How does an antibody grip a surface where greasy side chains sit among charged residues and exposed backbone? That is the problem posed by this largely helical site on the HigA family addiction module antidote protein from Oceanospirillaceae. A binder has to cover the nonpolar parts without stranding the polar ones.

Target sequence: MKSSLHLRKPEHPGRFLDRCYLKAMNINQSDLARELGISRRRINEIVNGQRAITADTALKLSYFFGTHPMIWLEKQQLWELYCVTRHRLR

Starting antibody Fv: VH: QVQLVQSGAEVKKPGSSVKVSCKASGGTVNDNQASWVRQAPGQGLEYLGWILIRLGKAKYNEKFKGRVTITADKSTSTAYMELSSLRSEDTAVYYCARESYTLDFDGIGLAYWGQGTMVTVSS VL: DVVMTQSPLSLPVTLGQPASISCRSSQSYQDSSPYYSLYWFQQRPGQSPRRLIYKASSRDSGVPDRFSGSGSGTDFTLKISRVEAEDVGVYYCMQSLEIPPTFGQGTKLEIK

Folding the sequences together gives this model.
């Protein structure tokens, strides 16, 4: 099956969070977890691309960083679409 | 309701530094972000940077990197902007801006503005 | 940095007539998301800027309904359906799609 939807592997939104915010601003995962009211393990799993960013988490990130919630959710949707496409192509 | 009160006008010599303060009051202001914007006489608006107050972490417009420092004191709801190595072209009104604390926010949108602080750089 | 280009830079308008101000972004909002981190500000003579529009088309509280925002992609517009004397001032668009936020050059609205 060919699809124009699988041009390049997108960046997982959690890796984007780590690269563009945590690393760029020298914010550690423990501080972020505390500020969002989310467990450190959950933040670590998100940052490592192992856990999805939910709507609830996207809203919390948006309040904290002053970003639009769809920055997170769009990247999550693109990642999920990539994973489905890749599964079908093997 | 929301008030952003900035420190008073300053006259500075080239090569010196200035530190402008901005105190927020009012129940609906977002307590974690503050932004700084300037406007030279007869010119447009120019974004300087912002701070995540709870963590004390700031990010700057790269044009001003190295000369601008943004800090905050959460206990007094006060943000600060310091500009070093002042030049005559730094003469401007300096504004602080804050976000509303609403569910319908859209990012850094500068919902509330201070009255401005005139900084004049002259010999 | 995302460059915001306003036109016109000077806008003389007859009282009671409509006004339209354009803002073009160097980056497309469509490429990034269906959301619009695009804002309009009014600065009356001698005053601080005041936000009029957020999310490209949402009016802030207390902003008269004669002001409206629209647009998508790279092109955005602020419209005033009937200009009043109190509307004199400079209008700025601002993007917050990428950090740092950036402003357009400003459009000076004057009564003919």
């Amino acid at each position: 099956m060919k699809s124009s939807l699988h041009l390049r592997k997108p960046e997982h939104p959690g890796r984007f969070l780590d690269r563009c915010y945590l690393k760029a601003m020298n914010i550690n995962q423990s501080d972020l977890a505390r500020e969002l009211g989310i467990s450190r393990r959950r933040i670590n799993e998100i940052v490592n691309g192992q856990r999805a960013i939910t709507a609830d988490t996207a809203l919390k990130l948006s309040y904290f960083f002053g970003t639009h919630p769809m920055i997170w959710l769009e990247k999550q949707q693109l990642w999920e679409l990539y994973c489905v496409t890749r599964h079908r192509l093997r | 309701q929301v008030q952003l009160v900035q420190s008073g006008a300053e006259v500075k010599k080239p090569g010196s530094s200035v530190k402008v303060s901005c105190k927020a009051s009012g129940g609906t202001v977002n307590d974690n972000q503050a932004s700084w914007v300037r406007q030279a006489p007869g010119q447009g608006l120019e974004y300087l940077g912002w701070i995540l107050i709870r963590l004390g972490k700031a990010k700057y417009n790269e044009k001003f990197k190295g000369r601008v420092t943004i800090t905050a004191d959460k206990s007094t709801s006060t943000a600060y902007m310091e500009l070093s190595s002042l030049r005559s072209e730094d003469t401007a009104v300096y504004y602080c801006a804050r976000e509303s604390y609403t569910l319908d926010f859209d990012g850094i949108g500068l919902a509330y503005w201070g009255q401005g602080t005139m900084v004049t750089v002259s010999s | 940095d995302v460059v915001m280009t306003q036109s016109p830079l000077s806008l003389p308008v007859t009282l009671g007539q409509p006004a339209s101000i354009s803002c073009r972004s160097s980056q497309s909002y469509q490429d990034s998301s269906p959301y619009y981190s695009l804002y309009w500000f009014q600065q009356r003579p001698g005053q601080s800027p005041r936000r009029l529009i957020y999310k490209a088309s949402s009016r802030d509280s207390g902003v008269p309904d004669r002001f409206s925002g629209s647009g998508s992609g790279t092109d955005f517009t602020l419209k005033i359906s009937r200009v009043e004397a109190e509307d004199v001032g400079v209008y700025y668009c601002m993007q917050s799609l990428e950090i740092p936020p950036t402003f357009g050059q400003g459009t000076k609205l004057e009564i003919k």

The structures and binding outcomes here are predictions, with no measurements behind them. Numbering is sequential along each chain; H: and L: mark the antibody's heavy and light chains, and unprefixed residues are the target's. Each step is compared with the parent, the best design so far.

## Step 1: H:W50F and H:T102G

H:Trp50 in CDR-H2 rests against Phe65, while H:Thr102 in CDR-H3 grazes Tyr63. With both made smaller, predicted affinity increases, and the pair is carried forward. H:Phe50 now lies against Met25, and H:Gly102 has no lasting contact. The smaller ring may fit this hydrophobic patch better, but either mutation could be responsible.

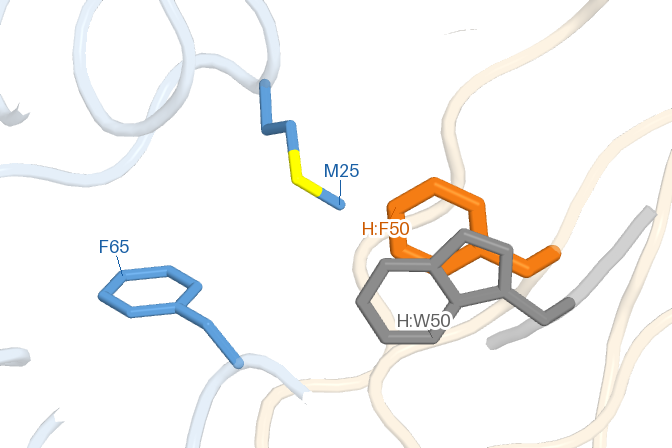
H:W50F beside Met25 and Phe65, with the old side chain gray, the new one orange and target residues blue. These views use one predicted model apiece and draw its polar contacts as dashes; the text follows the consensus of the predictions, so the two can differ.

## Step 2: H:Q33Y and L:S32R

H:Gln33 in CDR-H1 hydrogen-bonds to the backbone of Tyr63 and Phe64 and touches Gly66; L:Ser32 in CDR-L1 brushes Glu74. Computed binding goes down. In a shifted pose, H:Tyr33 contacts Phe65 and bonds to its backbone, H:Leu52 loses Phe65, and L:Arg32 finds no steady partner. The rigid ring may displace its neighbours, though its effect is not isolated.

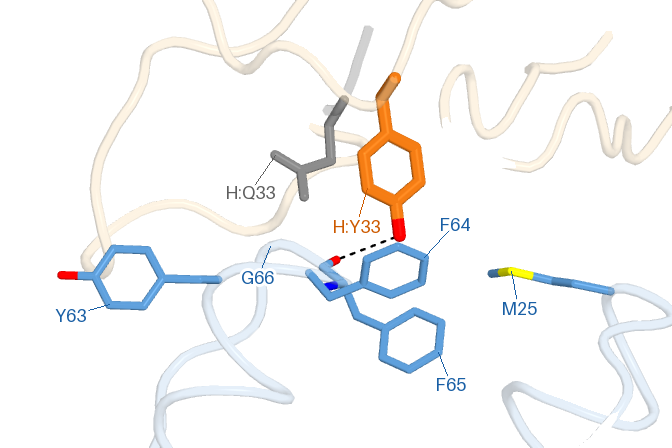
H:Q33Y with Met25 and the stretch from Tyr63 to Gly66.

## Step 3: H:D106N

This mutation removes a negative charge from CDR-H3, where H:Asp106 only skims Thr67 and His68. Predicted binding is essentially unchanged, and the parent stays. The asparagine makes no persistent contact, so the charge probably matters little here.

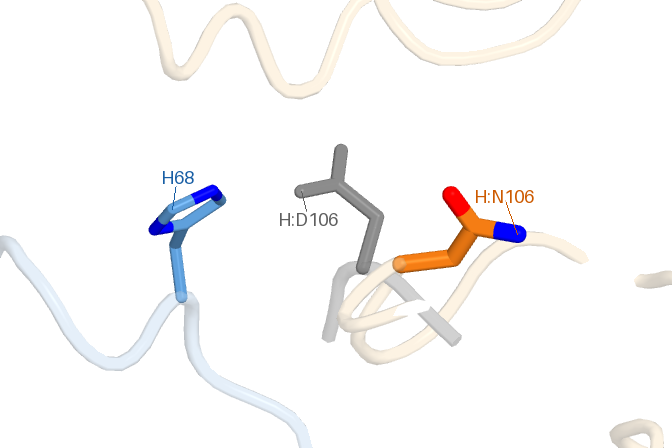
H:D106N near His68.

## Step 4: H:Q33R

Arginine replaces the glutamine that bonds to the Tyr63 and Phe64 backbone and touches Gly66. The variant comes out ahead in the prediction and becomes the parent. H:Arg33 keeps those contacts and adds packing against Phe65, while H:Lys59 gains a hydrogen bond to the Cys20 backbone. A long, flexible side chain seems able to cover more surface while preserving the bonds that tyrosine gave up.

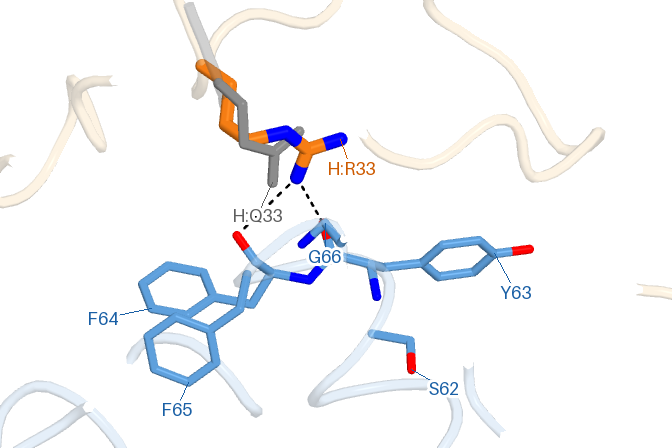
H:Q33R alongside target residues Ser62 to Gly66.

## Step 5: H:A58Y

H:Ala58 in CDR-H2, in glancing contact with Met25, becomes a large aromatic. Predicted affinity decreases. The tyrosine engages Met25 no further, and new light-chain contacts with Thr67 and Ile71 bring no net benefit. The contacts do not explain the loss.

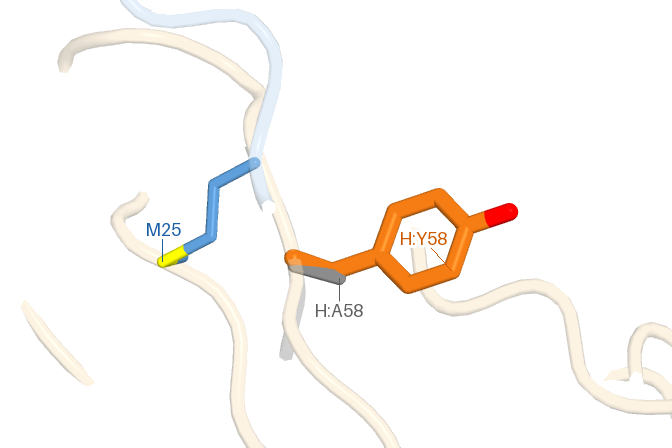
H:A58Y near Met25.

## Step 6: H:L52M and L:Q30N

H:Leu52 in CDR-H2 nestles among Met25, Phe64 and Phe65, and L:Gln30 in CDR-L1 hydrogen-bonds to Glu74. Predicted binding is sharply reduced. Methionine keeps the same three partners, whereas the shorter asparagine loses the bond. That loss or a poorer fit of unbranched methionine could be the cause; the pair cannot tell us which.

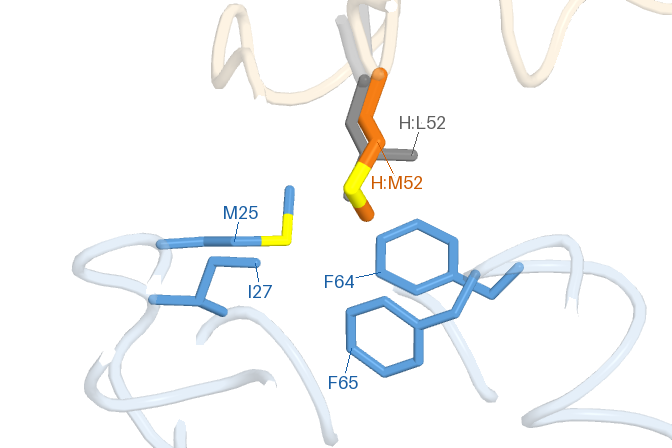
H:L52M among Met25, Ile27, Phe64 and Phe65.

## Step 7: H:A58K

Lysine now takes the place of H:Ala58 at the fringe of Met25. Computed binding goes down steeply. The lysine hardly reaches Met25, while H:Leu55 loses Ile27 and hydrogen bonds to Cys20 and His68 disappear. Since tyrosine also fares poorly, the loop may need a small residue here to sit properly.

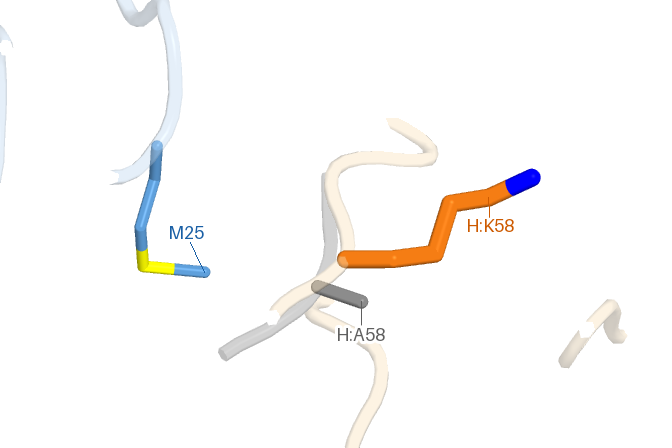
H:A58K near Met25.

## Step 8: H:K59Q and L:Y36F

H:Lys59 in CDR-H2 lies along Tyr21 and Met25 and bonds to the Cys20 backbone; L:Tyr36 in CDR-L1 just reaches His68. This pair comes out behind in the prediction. H:Gln59 retains only Met25, and L:Phe36 still grazes His68. Losing the lysine's reach is the likelier cause, although the missing tyrosine hydroxyl may contribute.

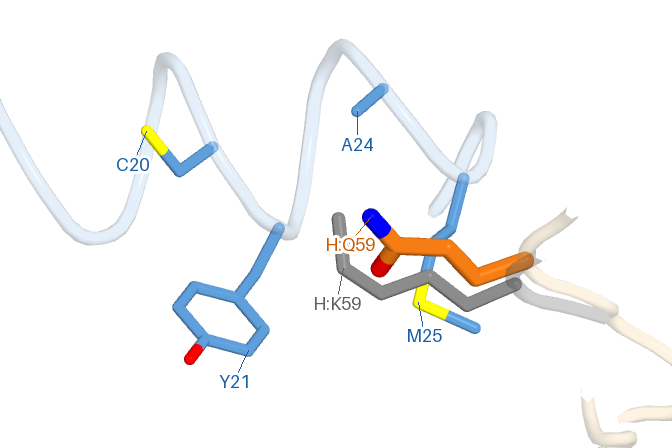
H:K59Q with Cys20, Tyr21, Ala24 and Met25.

## Step 9: H:K57D

H:Lys57 in CDR-H2 leans on Asn26 and Ile27 and hydrogen-bonds to the Asn26 backbone. When its charge is reversed, predicted affinity decreases greatly, and the antibody can no longer be placed reliably. Aspartate is short, its side chain cannot donate a hydrogen bond, and nearby Asp31 and Glu35 may repel it.

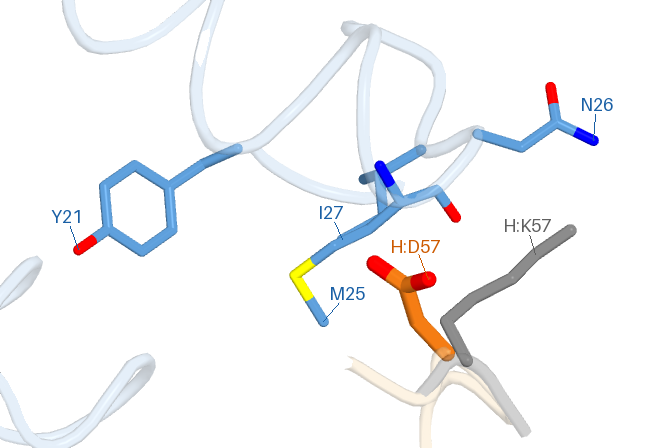
H:K57D laid onto the parent's pose, with Tyr21, Met25, Asn26 and Ile27.

## Step 10: H:L55D and L:Y36T

H:Leu55 in CDR-H2 fits against Ile27, Asp31, Glu35 and Phe64, while L:Tyr36 lightly touches His68. The variant falls far behind in the prediction. Its pose is too uncertain to read contacts from. A carboxylate among two acids and two hydrophobic side chains is plausibly costly, but removing the light-chain ring could also hurt.

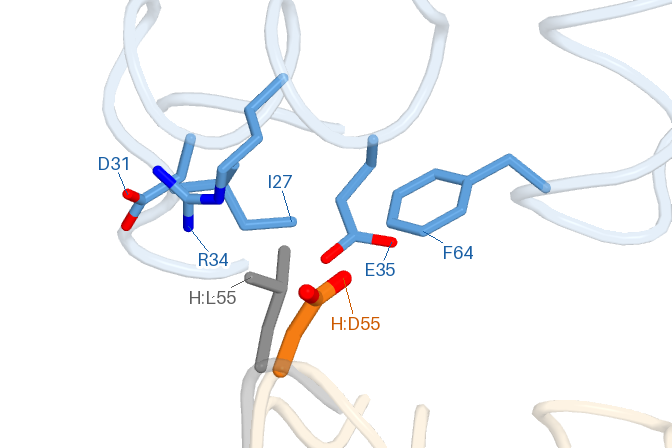
H:L55D superposed on the parent's pose, with Ile27, Asp31, Arg34, Glu35 and Phe64.

## Step 11: H:L55A and L:S96T

The same leucine is trimmed to a methyl group, and L:Ser96 in CDR-L3, which skims Gly66 and His68, becomes threonine. Predicted binding is greatly reduced. H:Ala55 holds only Phe64, L:Thr96 has no stable contact, and the pose shifts, with loss of the salt bridge from H:Arg54 to Glu35. Both substitutions at H:Leu55 suggest that its hydrophobic bulk matters, though neither is tested alone.

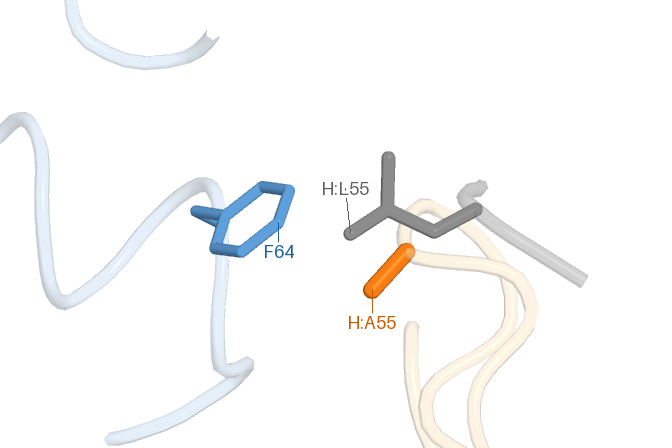
H:L55A beside Phe64, with the parent laid onto the new pose.

## Step 12: L:Q30R

Arginine replaces the glutamine that hydrogen-bonds to Glu74. Computed binding stays about level, so the parent is kept. L:Arg30 settles against Met70 instead of pairing with the glutamate. The Glu74 bond thus looks replaceable, which casts some suspicion on H:L52M in step 6.

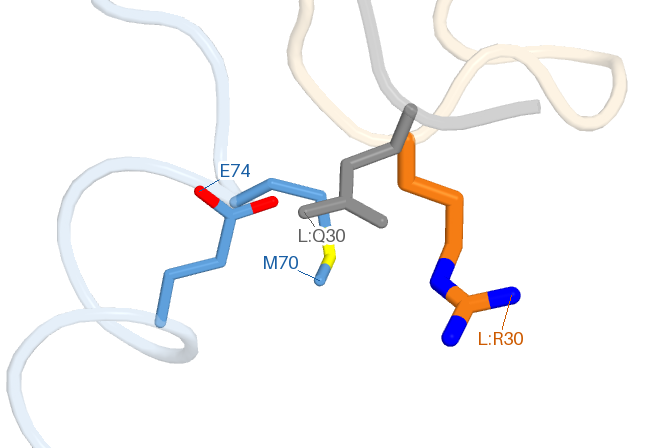
L:Q30R with Met70 and Glu74.

## Step 13: H:F50H and L:L97K

Two nonpolar residues turn polar: H:Phe50, against Met25, and L:Leu97 in CDR-L3, against His68 and Ile71. The result is a large decrease in predicted affinity. H:His50 still meets Met25, but the pose moves and L:Lys97 holds neither of the leucine's partners. One or both positions probably need a hydrophobic side chain.

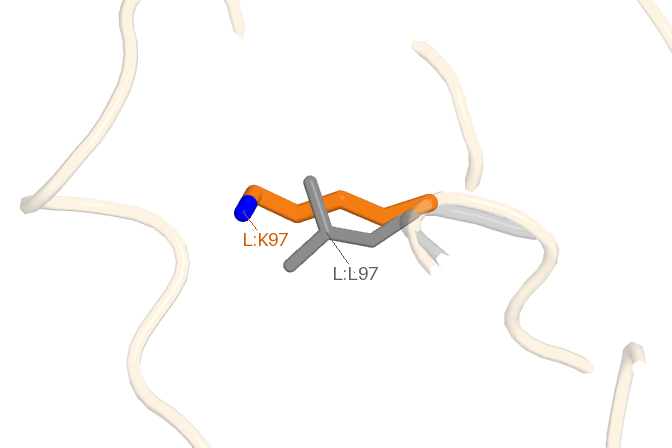
L:L97K with the parent laid onto the new pose and no target residue close enough to draw.

## Step 14: H:K59V and H:F105L

H:Lys59 spans Cys20, Tyr21 and Met25, and H:Phe105 in CDR-H3 covers Ser62, Tyr63 and Pro69. With both shortened, computed binding goes down by a wide margin. In an altered pose, H:Val59 keeps only Met25, H:Leu105 moves to His68, and H:Leu52 loses Met25 and Phe64. Thinner packing is a reasonable explanation, and either mutation could cause it.

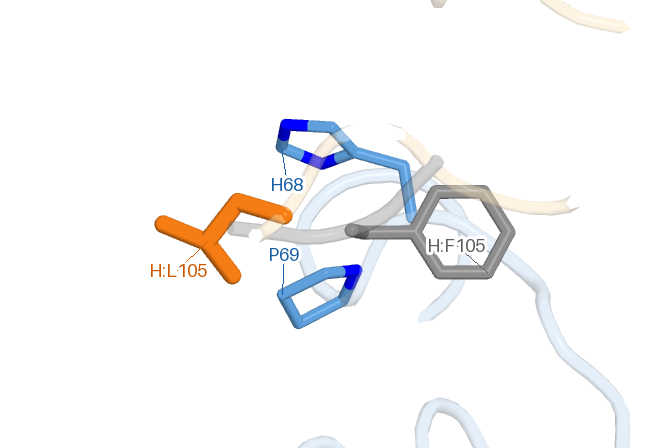
H:F105L near His68 and Pro69, with the parent superposed on the new pose.

## Step 15: H:F105W

The ring covering Ser62, Tyr63 and Pro69 grows into an indole. Predicted binding is about the same, and phenylalanine is retained. Tryptophan trades Tyr63 for His68 and hydrogen-bonds to the Thr67 backbone. There appears to be room for a larger aromatic, with gains and losses cancelling.

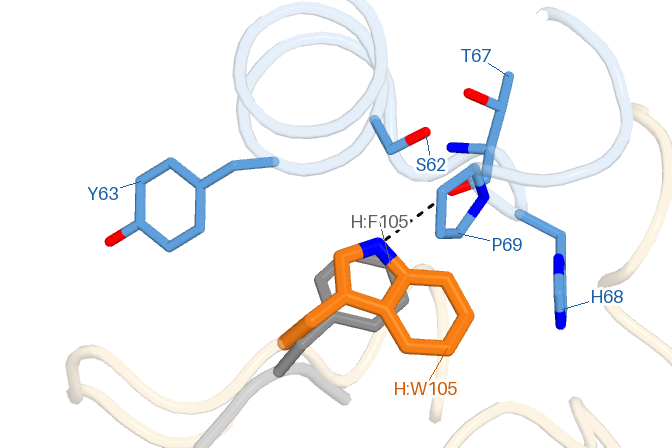
H:F105W with Ser62, Tyr63, Thr67, His68 and Pro69.

## Step 16: L:I99P

L:Ile99 in CDR-L3 rests on Tyr21. With proline there, predicted binding is greatly improved, and the mutation is kept. L:Pro99 contacts both Cys20 and Tyr21, and the pose shifts. H:Arg33 now bonds to the backbone of Phe65 instead of Tyr63 and Phe64, H:Asn30 and H:Tyr101 engage Tyr63, and H:Lys59 loses its Cys20 bond. Proline may stiffen the loop in a shape that seats the whole antibody better.

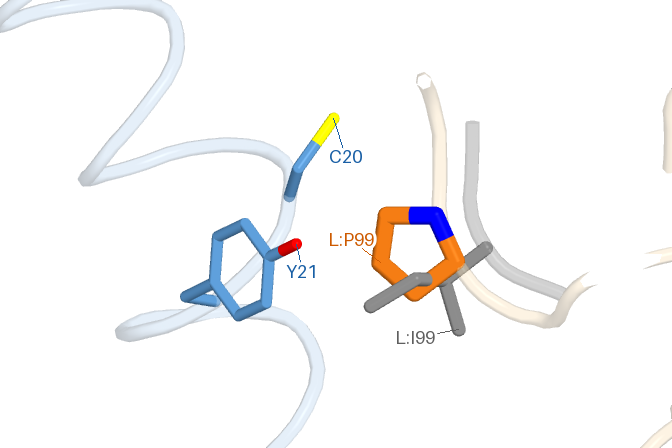
L:I99P beside Cys20 and Tyr21, with the preceding parent laid onto the new pose.

## What the target favors

The best design carries H:Q33R, H:W50F, H:T102G and L:I99P. It comes out far ahead of the start in the prediction, with a confidently modelled interface.

Final sequence: VH: QVQLVQSGAEVKKPGSSVKVSCKASGGTVNDNRASWVRQAPGQGLEYLGFILIRLGKAKYNEKFKGRVTITADKSTSTAYMELSSLRSEDTAVYYCARESYGLDFDGIGLAYWGQGTMVTVSS VL: DVVMTQSPLSLPVTLGQPASISCRSSQSYQDSSPYYSLYWFQQRPGQSPRRLIYKASSRDSGVPDRFSGSGSGTDFTLKISRVEAEDVGVYYCMQSLEPPPTFGQGTKLEIK

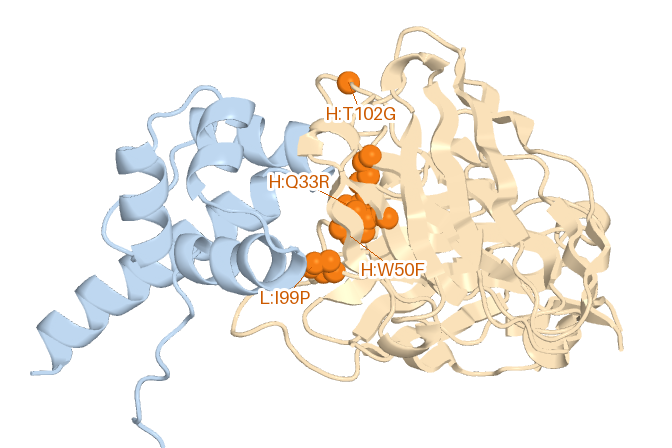
The final complex, with the target pale blue, the binder pale orange and side chains that differ from the start as orange spheres.

The predictions favor a hydrophobic CDR-H2 centre, with H:Phe50, H:Leu52 and H:Leu55 covering Met25, Ile27, Phe64 and Phe65. Long basic side chains surround it: H:Arg54 pairs with Glu35, H:Arg33 and H:Lys57 bond to target backbone, and H:Lys59 lies along Met25. CDR-H3 supplies aromatics, H:Tyr101 on Tyr63 and H:Phe105 by His68 and Pro69. In CDR-L3, the favored arrangement puts L:Pro99 on Cys20 and Tyr21, L:Leu97 on Ile71, and L:Glu98 in a salt bridge with Arg19.

The predictions disfavor an acid in place of H:Lys57 and bulk in place of H:Ala58. Less certainly, since those mutations come in pairs, they also argue against shortening H:Leu55 or H:Lys59, reshaping H:Leu52, and making the hydrophobic contacts polar.